A phenylalanine on a loop marks one end of the binding site on the target, a DUF6876 domain-containing protein from an unclassified Microcoleus. From there the site runs past acidic side chains and along a helix to a hydrophobic patch.

Target sequence: MKTKEELLELLPGFGGSETLYTHRLIQTTLELTEGVMFLVREAECTWLIDAIASYQPDIKKSGNEMLKGFQIWELTRQQECEFLLICKEDSETPPAYSQEIEFSDFPLDEIKLWLCNTTLLLPSEY

Starting minibinder sequence: MSRRRRRVIRRLEMSRVDEETGRIRTAVVYVYGYVDEEDEESRRRFSALVQLARALMRLYLAQ

This is the structural model for those sequences.
Amino acid sequence: MKTKEELLELLPGFGGSETLYTHRLIQTTLELTEGVMFLVREAECTWLIDAIASYQPDIKKSGNEMLKGFQIWELTRQQECEFLLICKEDSETPPAYSQEIEFSDFPLDEIKLWLCNTTLLLPSEY
Amino acid sequence: MSRRRRRVIRRLEMSRVDEETGRIRTAVVYVYGYVDEEDEESRRRFSALVQLARALMRLYLAQ
């Protein structure tokens, strides 16, 4: 697993993606960019992708057309190993969905991912 | 002898209200593992299973 410092140094280098990787969890399929795939591999955080995928049926059924097209997912450290995962319509709205992560050794204090349609990307890759 | 490594059982419960009927749908899952509380790798592996189980429960209840 890479350290916080290593990830902070390397993640900004992902400015776009030529390859998309398919990730399926039961009835939900996401496409992961090279930067997201790097994050998953180096921070060992497949569980984060699975959590995001698990909300997609609810979001489809919600009738919220903005969230269907674009979701902001933020993972933020609350304490040592406790995190909060939230989904927002934009940077200034209250969370539409939230989930407490009672334990993770995720190395960063926060990470933001954007889901554009079915493609999950780092904001720097947009 | 590592007396810190032990079998751990985590009970997970998740519920949804069916918007059309008002009935509550509930899923209960037990996650089993052997965990050494002082080994970060051991704790990571168990936590990943718990998080995966929550994701699967959510997808099940969404059907």

All structures here are predicted, and every binding outcome is computed from them rather than measured. The 63-residue binder lays a helix across the site, with salt bridges added by its first strand. Each step makes swaps in the parent sequence, the best binder so far.

## Step 1: Arg10Asn+Arg16Asn

Binder Arg10 and Arg16, on the first strand, form salt bridges with target Glu102 and Asp58, respectively. When introduced into this binder, Arg10Asn+Arg16Asn impairs predicted binding. Neither asparagine keeps a steady contact, suggesting that short, neutral amides cannot replace the charge pairs.

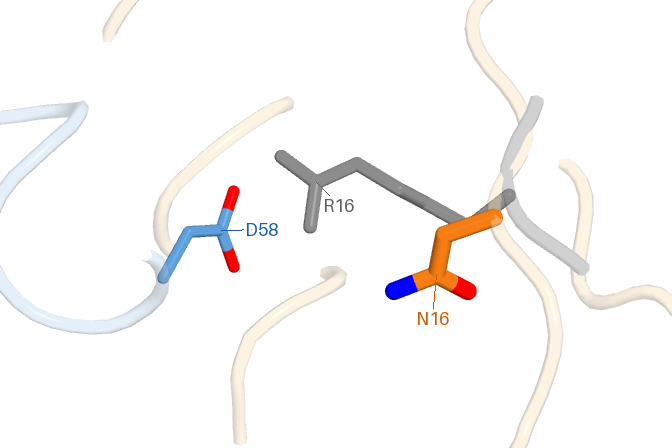
Arg16Asn beside target Asp58, with the old side chain gray, the new one orange and the target residue blue. Each close-up shows one of several predicted models, with close polar atoms joined by dashes; the text follows the consensus of the predictions, so the two can differ.

## Step 2: Ala55Leu+Gln63Ala

Helical binder Ala55 rests against target Asp50, while terminal Gln63 grazes target Ile26 and Gln27. Ala55Leu+Gln63Ala seems to diminish predicted affinity sharply. No reliable bound arrangement emerges, perhaps because leucine is too large for the space alanine occupies.

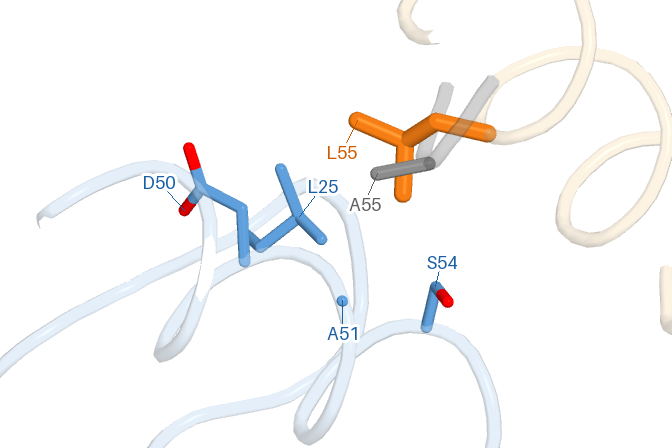
Ala55Leu with target Leu25, Asp50, Ala51 and Ser54.

## Step 3: Arg10Lys+Ala48Asp

Binder Arg10 pairs with target Glu102, and helical Ala48 has no steady partner. For the Arg10Lys+Ala48Asp variant, modelled binding probably improves, and it becomes the parent sequence. Lysine preserves the salt bridge, while aspartate brushes target Glu44 and Trp47. These contacts do not readily explain the gain.

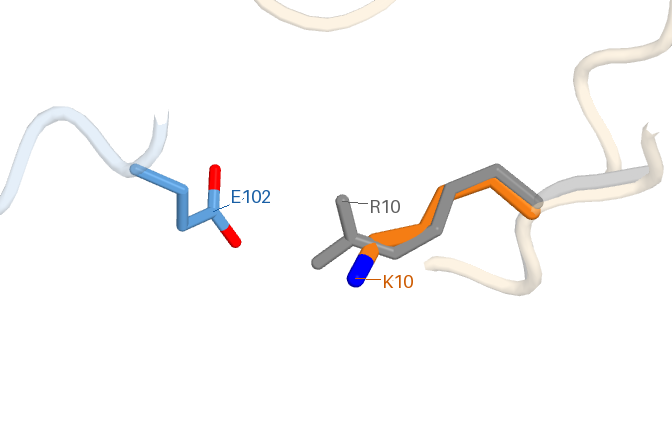
Arg10Lys beside target Glu102.

## Step 4: Lys10His+Arg58Trp

Binder Lys10 pairs with target Glu102, while helical Arg58 lies against target Ser54 and Tyr55 and hydrogen-bonds to both. It seems that Lys10His+Arg58Trp, placed in the parent sequence, is highly unfavorable to predicted binding. The complex becomes uncertain, possibly because a rigid indole cannot reproduce arginine's hydrogen bonds, although histidine may also weaken the charge pair.

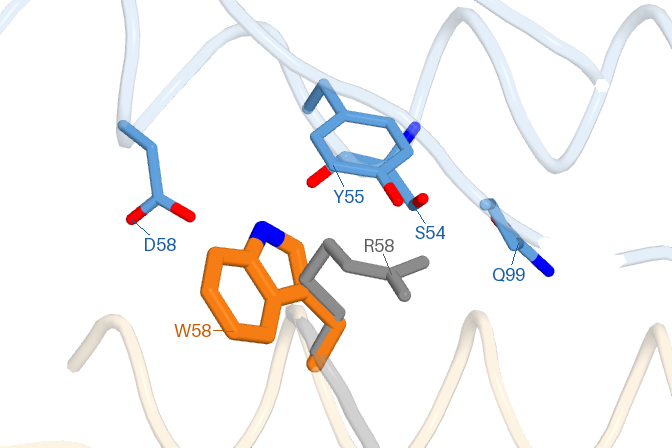
Arg58Trp laid onto the earlier pose, with target Ser54, Tyr55, Asp58 and Gln99.

## Step 5: Ala55Thr+Leu59Gln

Binder Ala55 touches target Asp50. One turn along, Leu59 nestles among target Leu25, Ile26, Gln27, Ser54 and Pro57. Introducing Ala55Thr+Leu59Gln is predicted to impair binding severely. The binder cannot be placed with confidence, which may reflect a polar amide in a hydrophobic patch, crowding by the branched threonine, or both.

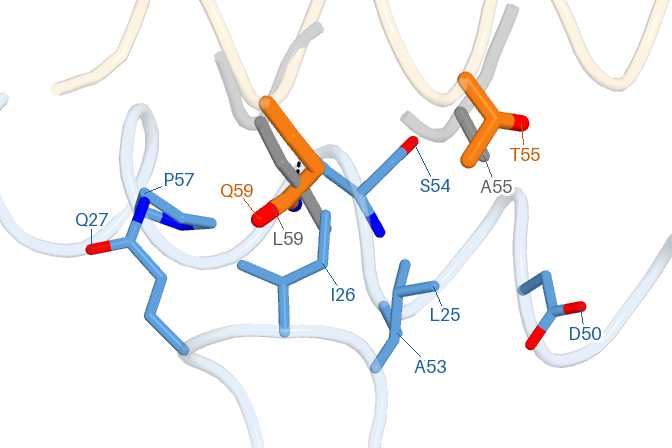
Ala55Thr+Leu59Gln with target residues including Leu25, Ile26, Asp50 and Pro57.

## Step 6: Tyr30Thr+Glu37Asp

Binder Tyr30, on the second strand, and Glu37, in a loop, make no steady target contact. Tyr30Thr+Glu37Asp seems to enhance computed affinity, and both swaps are carried forward. Neither new residue engages the target, so the contacts leave this gain unexplained.

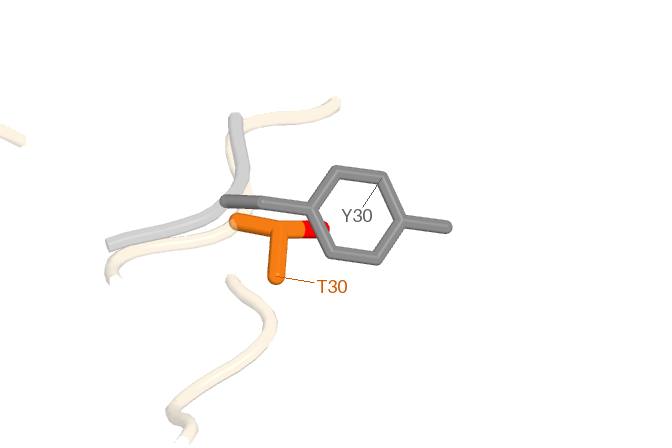
Tyr30Thr, with no target residue close enough to draw.

## Step 7: Asp48Tyr+Leu59Asn

Binder Asp48 grazes target Trp47, and Leu59 occupies the hydrophobic patch. For the Asp48Tyr+Leu59Asn variant, modelled binding probably deteriorates greatly. Tyrosine meets target Thr46 and Trp47, but asparagine only touches target Ile26 and hydrogen-bonds to Gln27. Binder Leu56 also loses target Leu25. The lost nonpolar packing likely outweighs anything tyrosine adds.

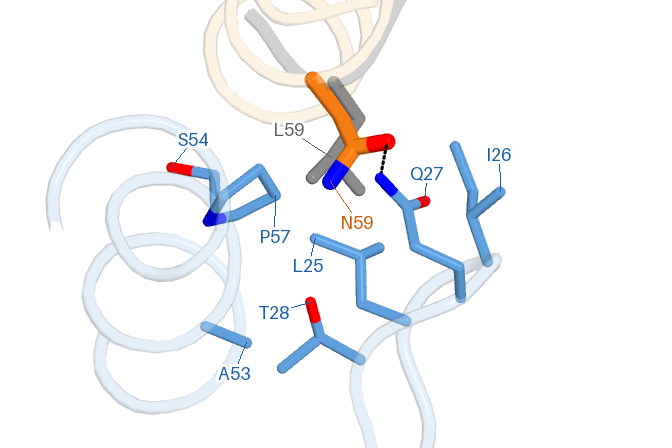
Leu59Asn with target residues including Leu25, Ile26, Gln27 and Pro57.

## Step 8: Arg43Met+Leu59Phe

Binder Arg43 leans on target Phe103, at the opposite end of the site from binder Leu59 and its patch. In the parent sequence, Arg43Met+Leu59Phe appears strongly unfavorable to predicted binding. Methionine keeps the Phe103 contact, and the new phenylalanine additionally reaches target Thr28 and Ala53, yet binder Leu56 loses target Leu25. The larger ring may disturb neighboring packing.

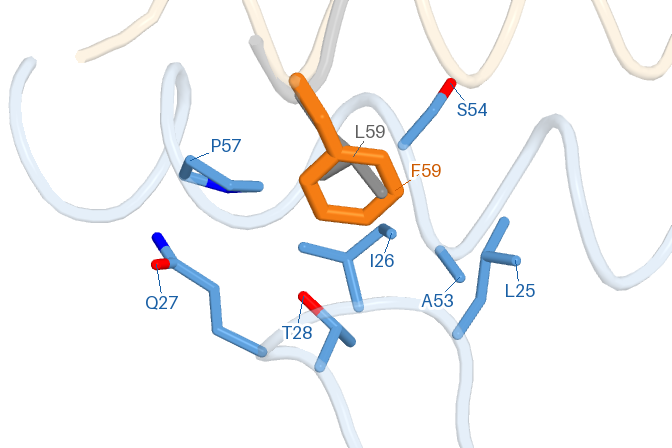
Leu59Phe with target residues including Leu25, Thr28 and Ala53.

## Step 9: Arg43Val+Leu59Asp

Binder Arg43 and Leu59 again start against target Phe103 and the hydrophobic patch. When introduced together, Arg43Val+Leu59Asp greatly impairs computed binding. Valine still touches Phe103, while aspartate hydrogen-bonds to target Gln27 but gives up Leu25, Ser54 and Pro57. The polar bonds probably cannot repay the cost of placing a charge on this surface.

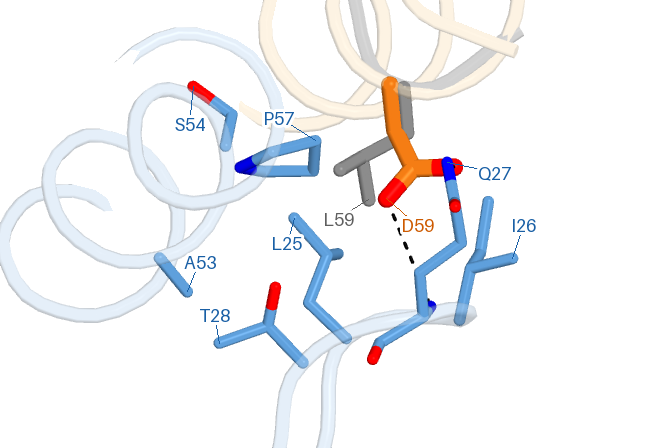
Leu59Asp with target residues including Ile26, Gln27, Ser54 and Pro57.

## Step 10: Ala55His+Arg58Gln

Binder Ala55 and Arg58 face the target helix, the former at Asp50 and the latter at Ser54 and Tyr55. Ala55His+Arg58Gln seems to diminish predicted affinity steeply. No dependable complex results. Histidine may crowd the helices apart, and glutamine may fall short of arginine's partners.

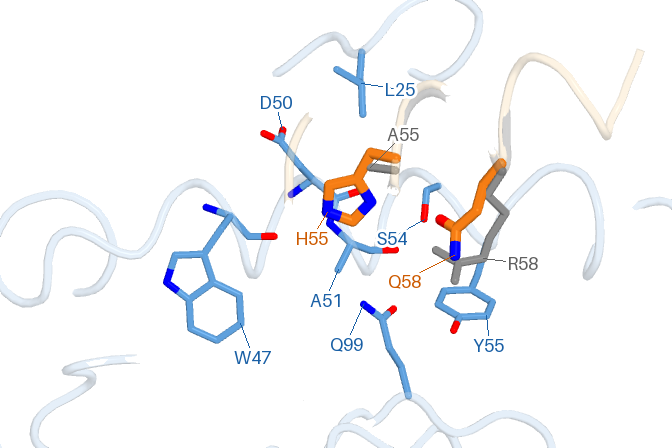
Ala55His+Arg58Gln laid onto the earlier pose, with target residues including Asp50, Ser54 and Tyr55.

## Step 11: Arg43Val+Arg54Lys

Binder Arg43 contacts target Phe103, and helical Arg54 forms a salt bridge with target Glu102. For the Arg43Val+Arg54Lys variant, modelled binding probably deteriorates. Both interactions survive, so the cause is unclear, though valine's poor helix-forming tendency could contribute.

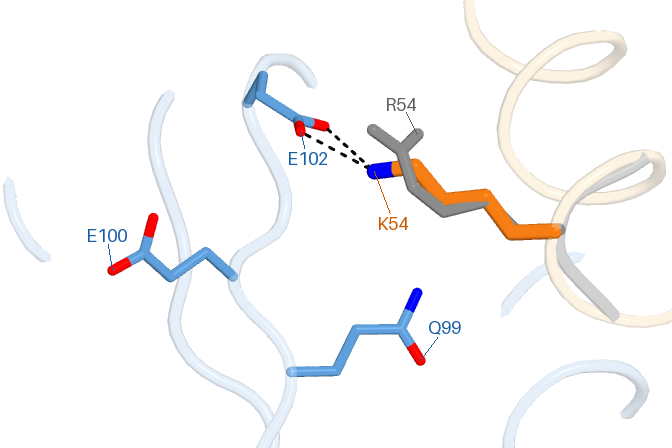
Arg54Lys with target Gln99, Glu100 and Glu102.

## Step 12: Arg4Asn+Glu40Ile

Binder Arg4, in a loop, and Glu40, early in the helix, lack steady target partners. It seems that Arg4Asn+Glu40Ile is favorable to predicted binding, and the variant becomes the parent sequence. Isoleucine settles against target Phe103 and Asp105, asparagine stays unengaged, and binder Lys10 loses its salt bridge. Replacing an acid near Asp105 with nonpolar cover for Phe103 plausibly helps, although neither swap is tested alone.

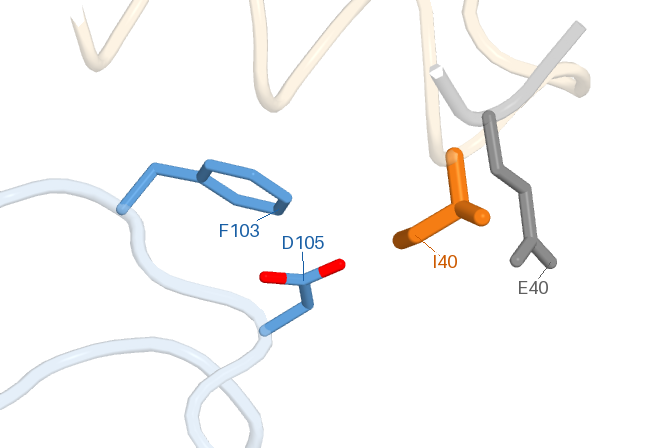
Glu40Ile with target Phe103 and Asp105.

## Step 13: Arg16Tyr+Arg58Asn

Binder Arg16 pairs with target Asp58 near the like-charged Lys61, while binder Arg58 bonds to target Ser54 and Tyr55. In this binder, Arg16Tyr+Arg58Asn is expected to impair binding severely. Tyrosine finds no steady partner, and asparagine retains only Ser54. Binder Arg54 trades target Glu102 for Gln99 as binder Lys10 regains its bridge. Lost reach and positive charge likely both matter.

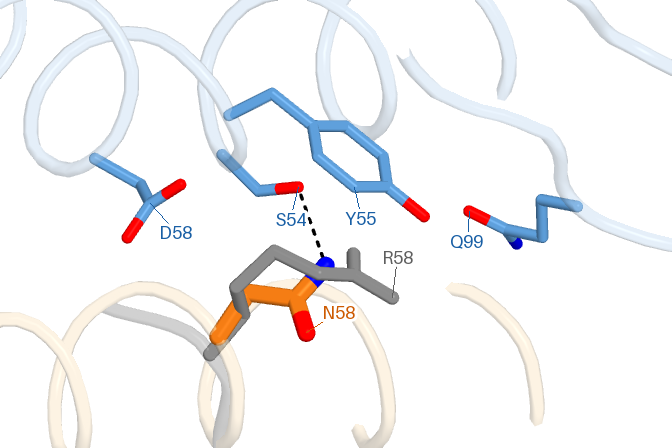
Arg58Asn with target Ser54, Tyr55, Asp58 and Gln99.

## Step 14: Glu41Ala+Leu49Ala

Glu41 and Leu49 lie on the binder helix without steady target contacts. Glu41Ala+Leu49Ala seems to leave computed affinity about intact, and the parent sequence stays. The alanines are likewise unengaged, consistent with positions that contribute little to the interface.

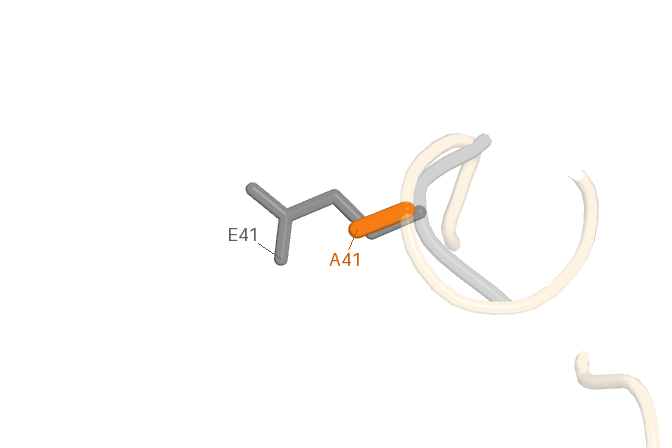
Glu41Ala, with no target residue close enough to draw.

## Step 15: Arg43His+Ser47Ile

Binder Arg43 and Ser47 both touch target Phe103, and the serine hydrogen-bonds to its backbone. For the Arg43His+Ser47Ile variant, predicted binding probably deteriorates sharply. The new isoleucine touches Phe103 without that bond, histidine disengages, and binder Ile40 loses its contacts. Binder Arg44 stops packing against target Asp105, and binder Glu41 nears the like-charged target Glu44. Bulk in place of a small hydroxyl may displace this end of the helix.

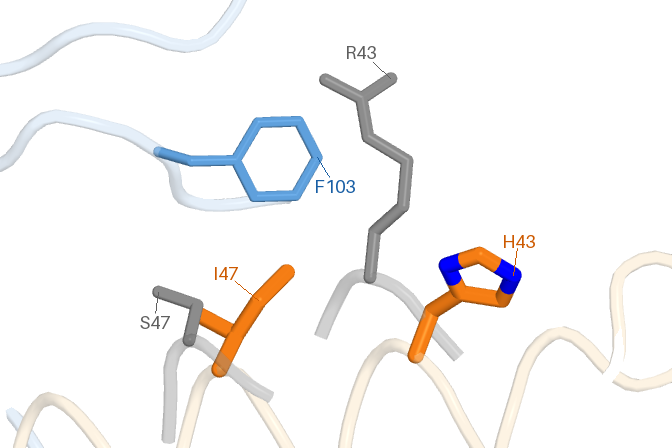
Arg43His+Ser47Ile beside target Phe103.

## Step 16: Met1Gln+Leu49Ala

Neither terminal Met1 nor helical Leu49 of the binder steadily touches the target. Placed in the parent sequence, Met1Gln+Leu49Ala seems largely inconsequential for modelled binding and is not retained. Both replacements also lack partners, which probably explains the tolerance.

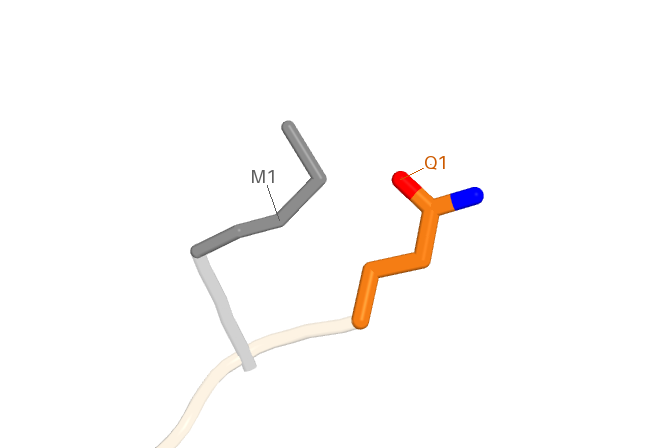
Met1Gln, with the old binder laid onto the new pose and no target residue close enough to draw.

## Step 17: Arg44Asn+Leu56Trp

On the binder helix, Arg44 forms salt bridges with target Glu44 and Asp105, and Leu56 covers target Leu25 and Ile26. Introducing Arg44Asn+Leu56Trp greatly impairs predicted binding. Asparagine hydrogen-bonds to Asp105 but forms no salt bridge, tryptophan keeps only Ile26, and binder Gln51 loses its packing against target Trp47. Lost charge pairing and poorer fit may both contribute.

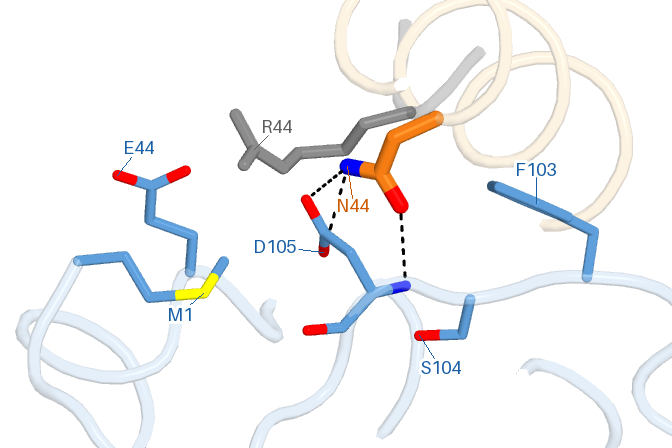
Arg44Asn with target residues including Glu44, Phe103 and Asp105.

## Step 18: Ser2Pro+Arg54Leu

Binder Ser2 sits in a loop without a steady partner, while Arg54 pairs with target Glu102. Ser2Pro+Arg54Leu seems to leave predicted affinity roughly intact and is not carried forward. Leucine only skims target Gln99, but binder Lys10 resumes pairing with Glu102, which may compensate.

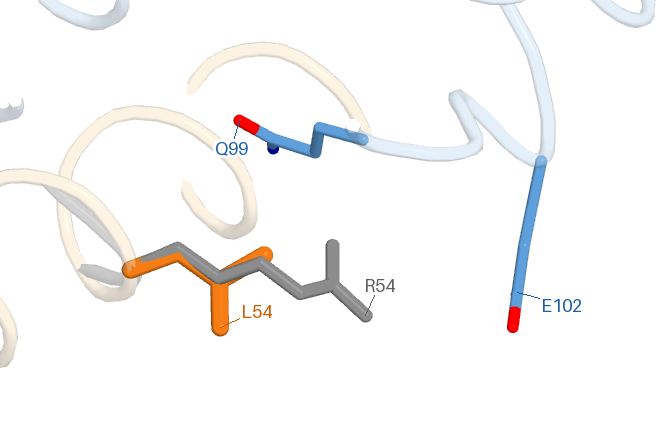
Arg54Leu with target Gln99 and Glu102.

## The resulting design

The best design comes from step 12 and carries Arg4Asn+Arg10Lys+Tyr30Thr+Glu37Asp+Glu40Ile+Ala48Asp. It is predicted to bind far better than the start, with a confidently modelled interface.

Final sequence: MSRNRRRVIKRLEMSRVDEETGRIRTAVVTVYGYVDDEDIESRRRFSDLVQLARALMRLYLAQ

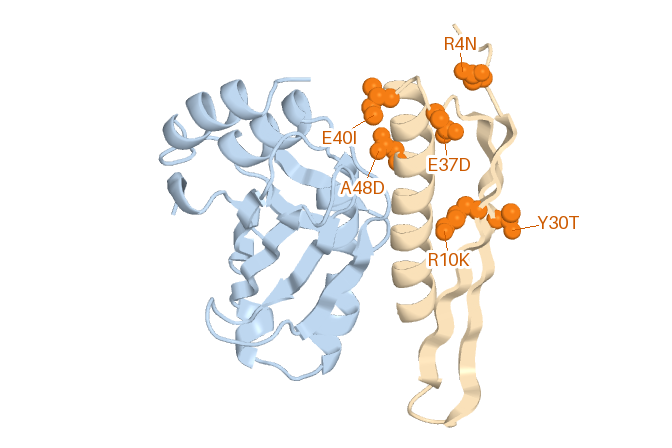
The final complex, with the target pale blue, the binder pale orange and side chains that differ from the start as orange spheres.

## What the target favors

Because swaps come in pairs, preferences at single positions remain inferences. The predictions favor a binder helix anchored at both ends. At one end, binder Leu56 and Leu59 supply medium-sized aliphatic side chains to the patch around target Leu25 and Ile26. At the other, the binder's nonpolar Ile40, long Arg43 and small, hydrogen-bonding Ser47 surround target Phe103, while binder Arg44 offers positive charge to target Glu44 and Asp105.

Between these anchors, the favored binder keeps a small Ala55 against target Asp50 and a long, polar Arg58 against target Ser54 and Tyr55. Binder Gln51, never swapped, meets target Trp47, Gln99 and Ile101. Positive partners also appear to suit target Asp58 and Glu102, supplied by binder Arg16 and by either Lys10 or Arg54, respectively.

The predictions disfavor variants with polar, charged or aromatic replacements at binder position 59, added bulk at 47, 55 or 56, or loss of arginine at 16, 43, 44 or 58.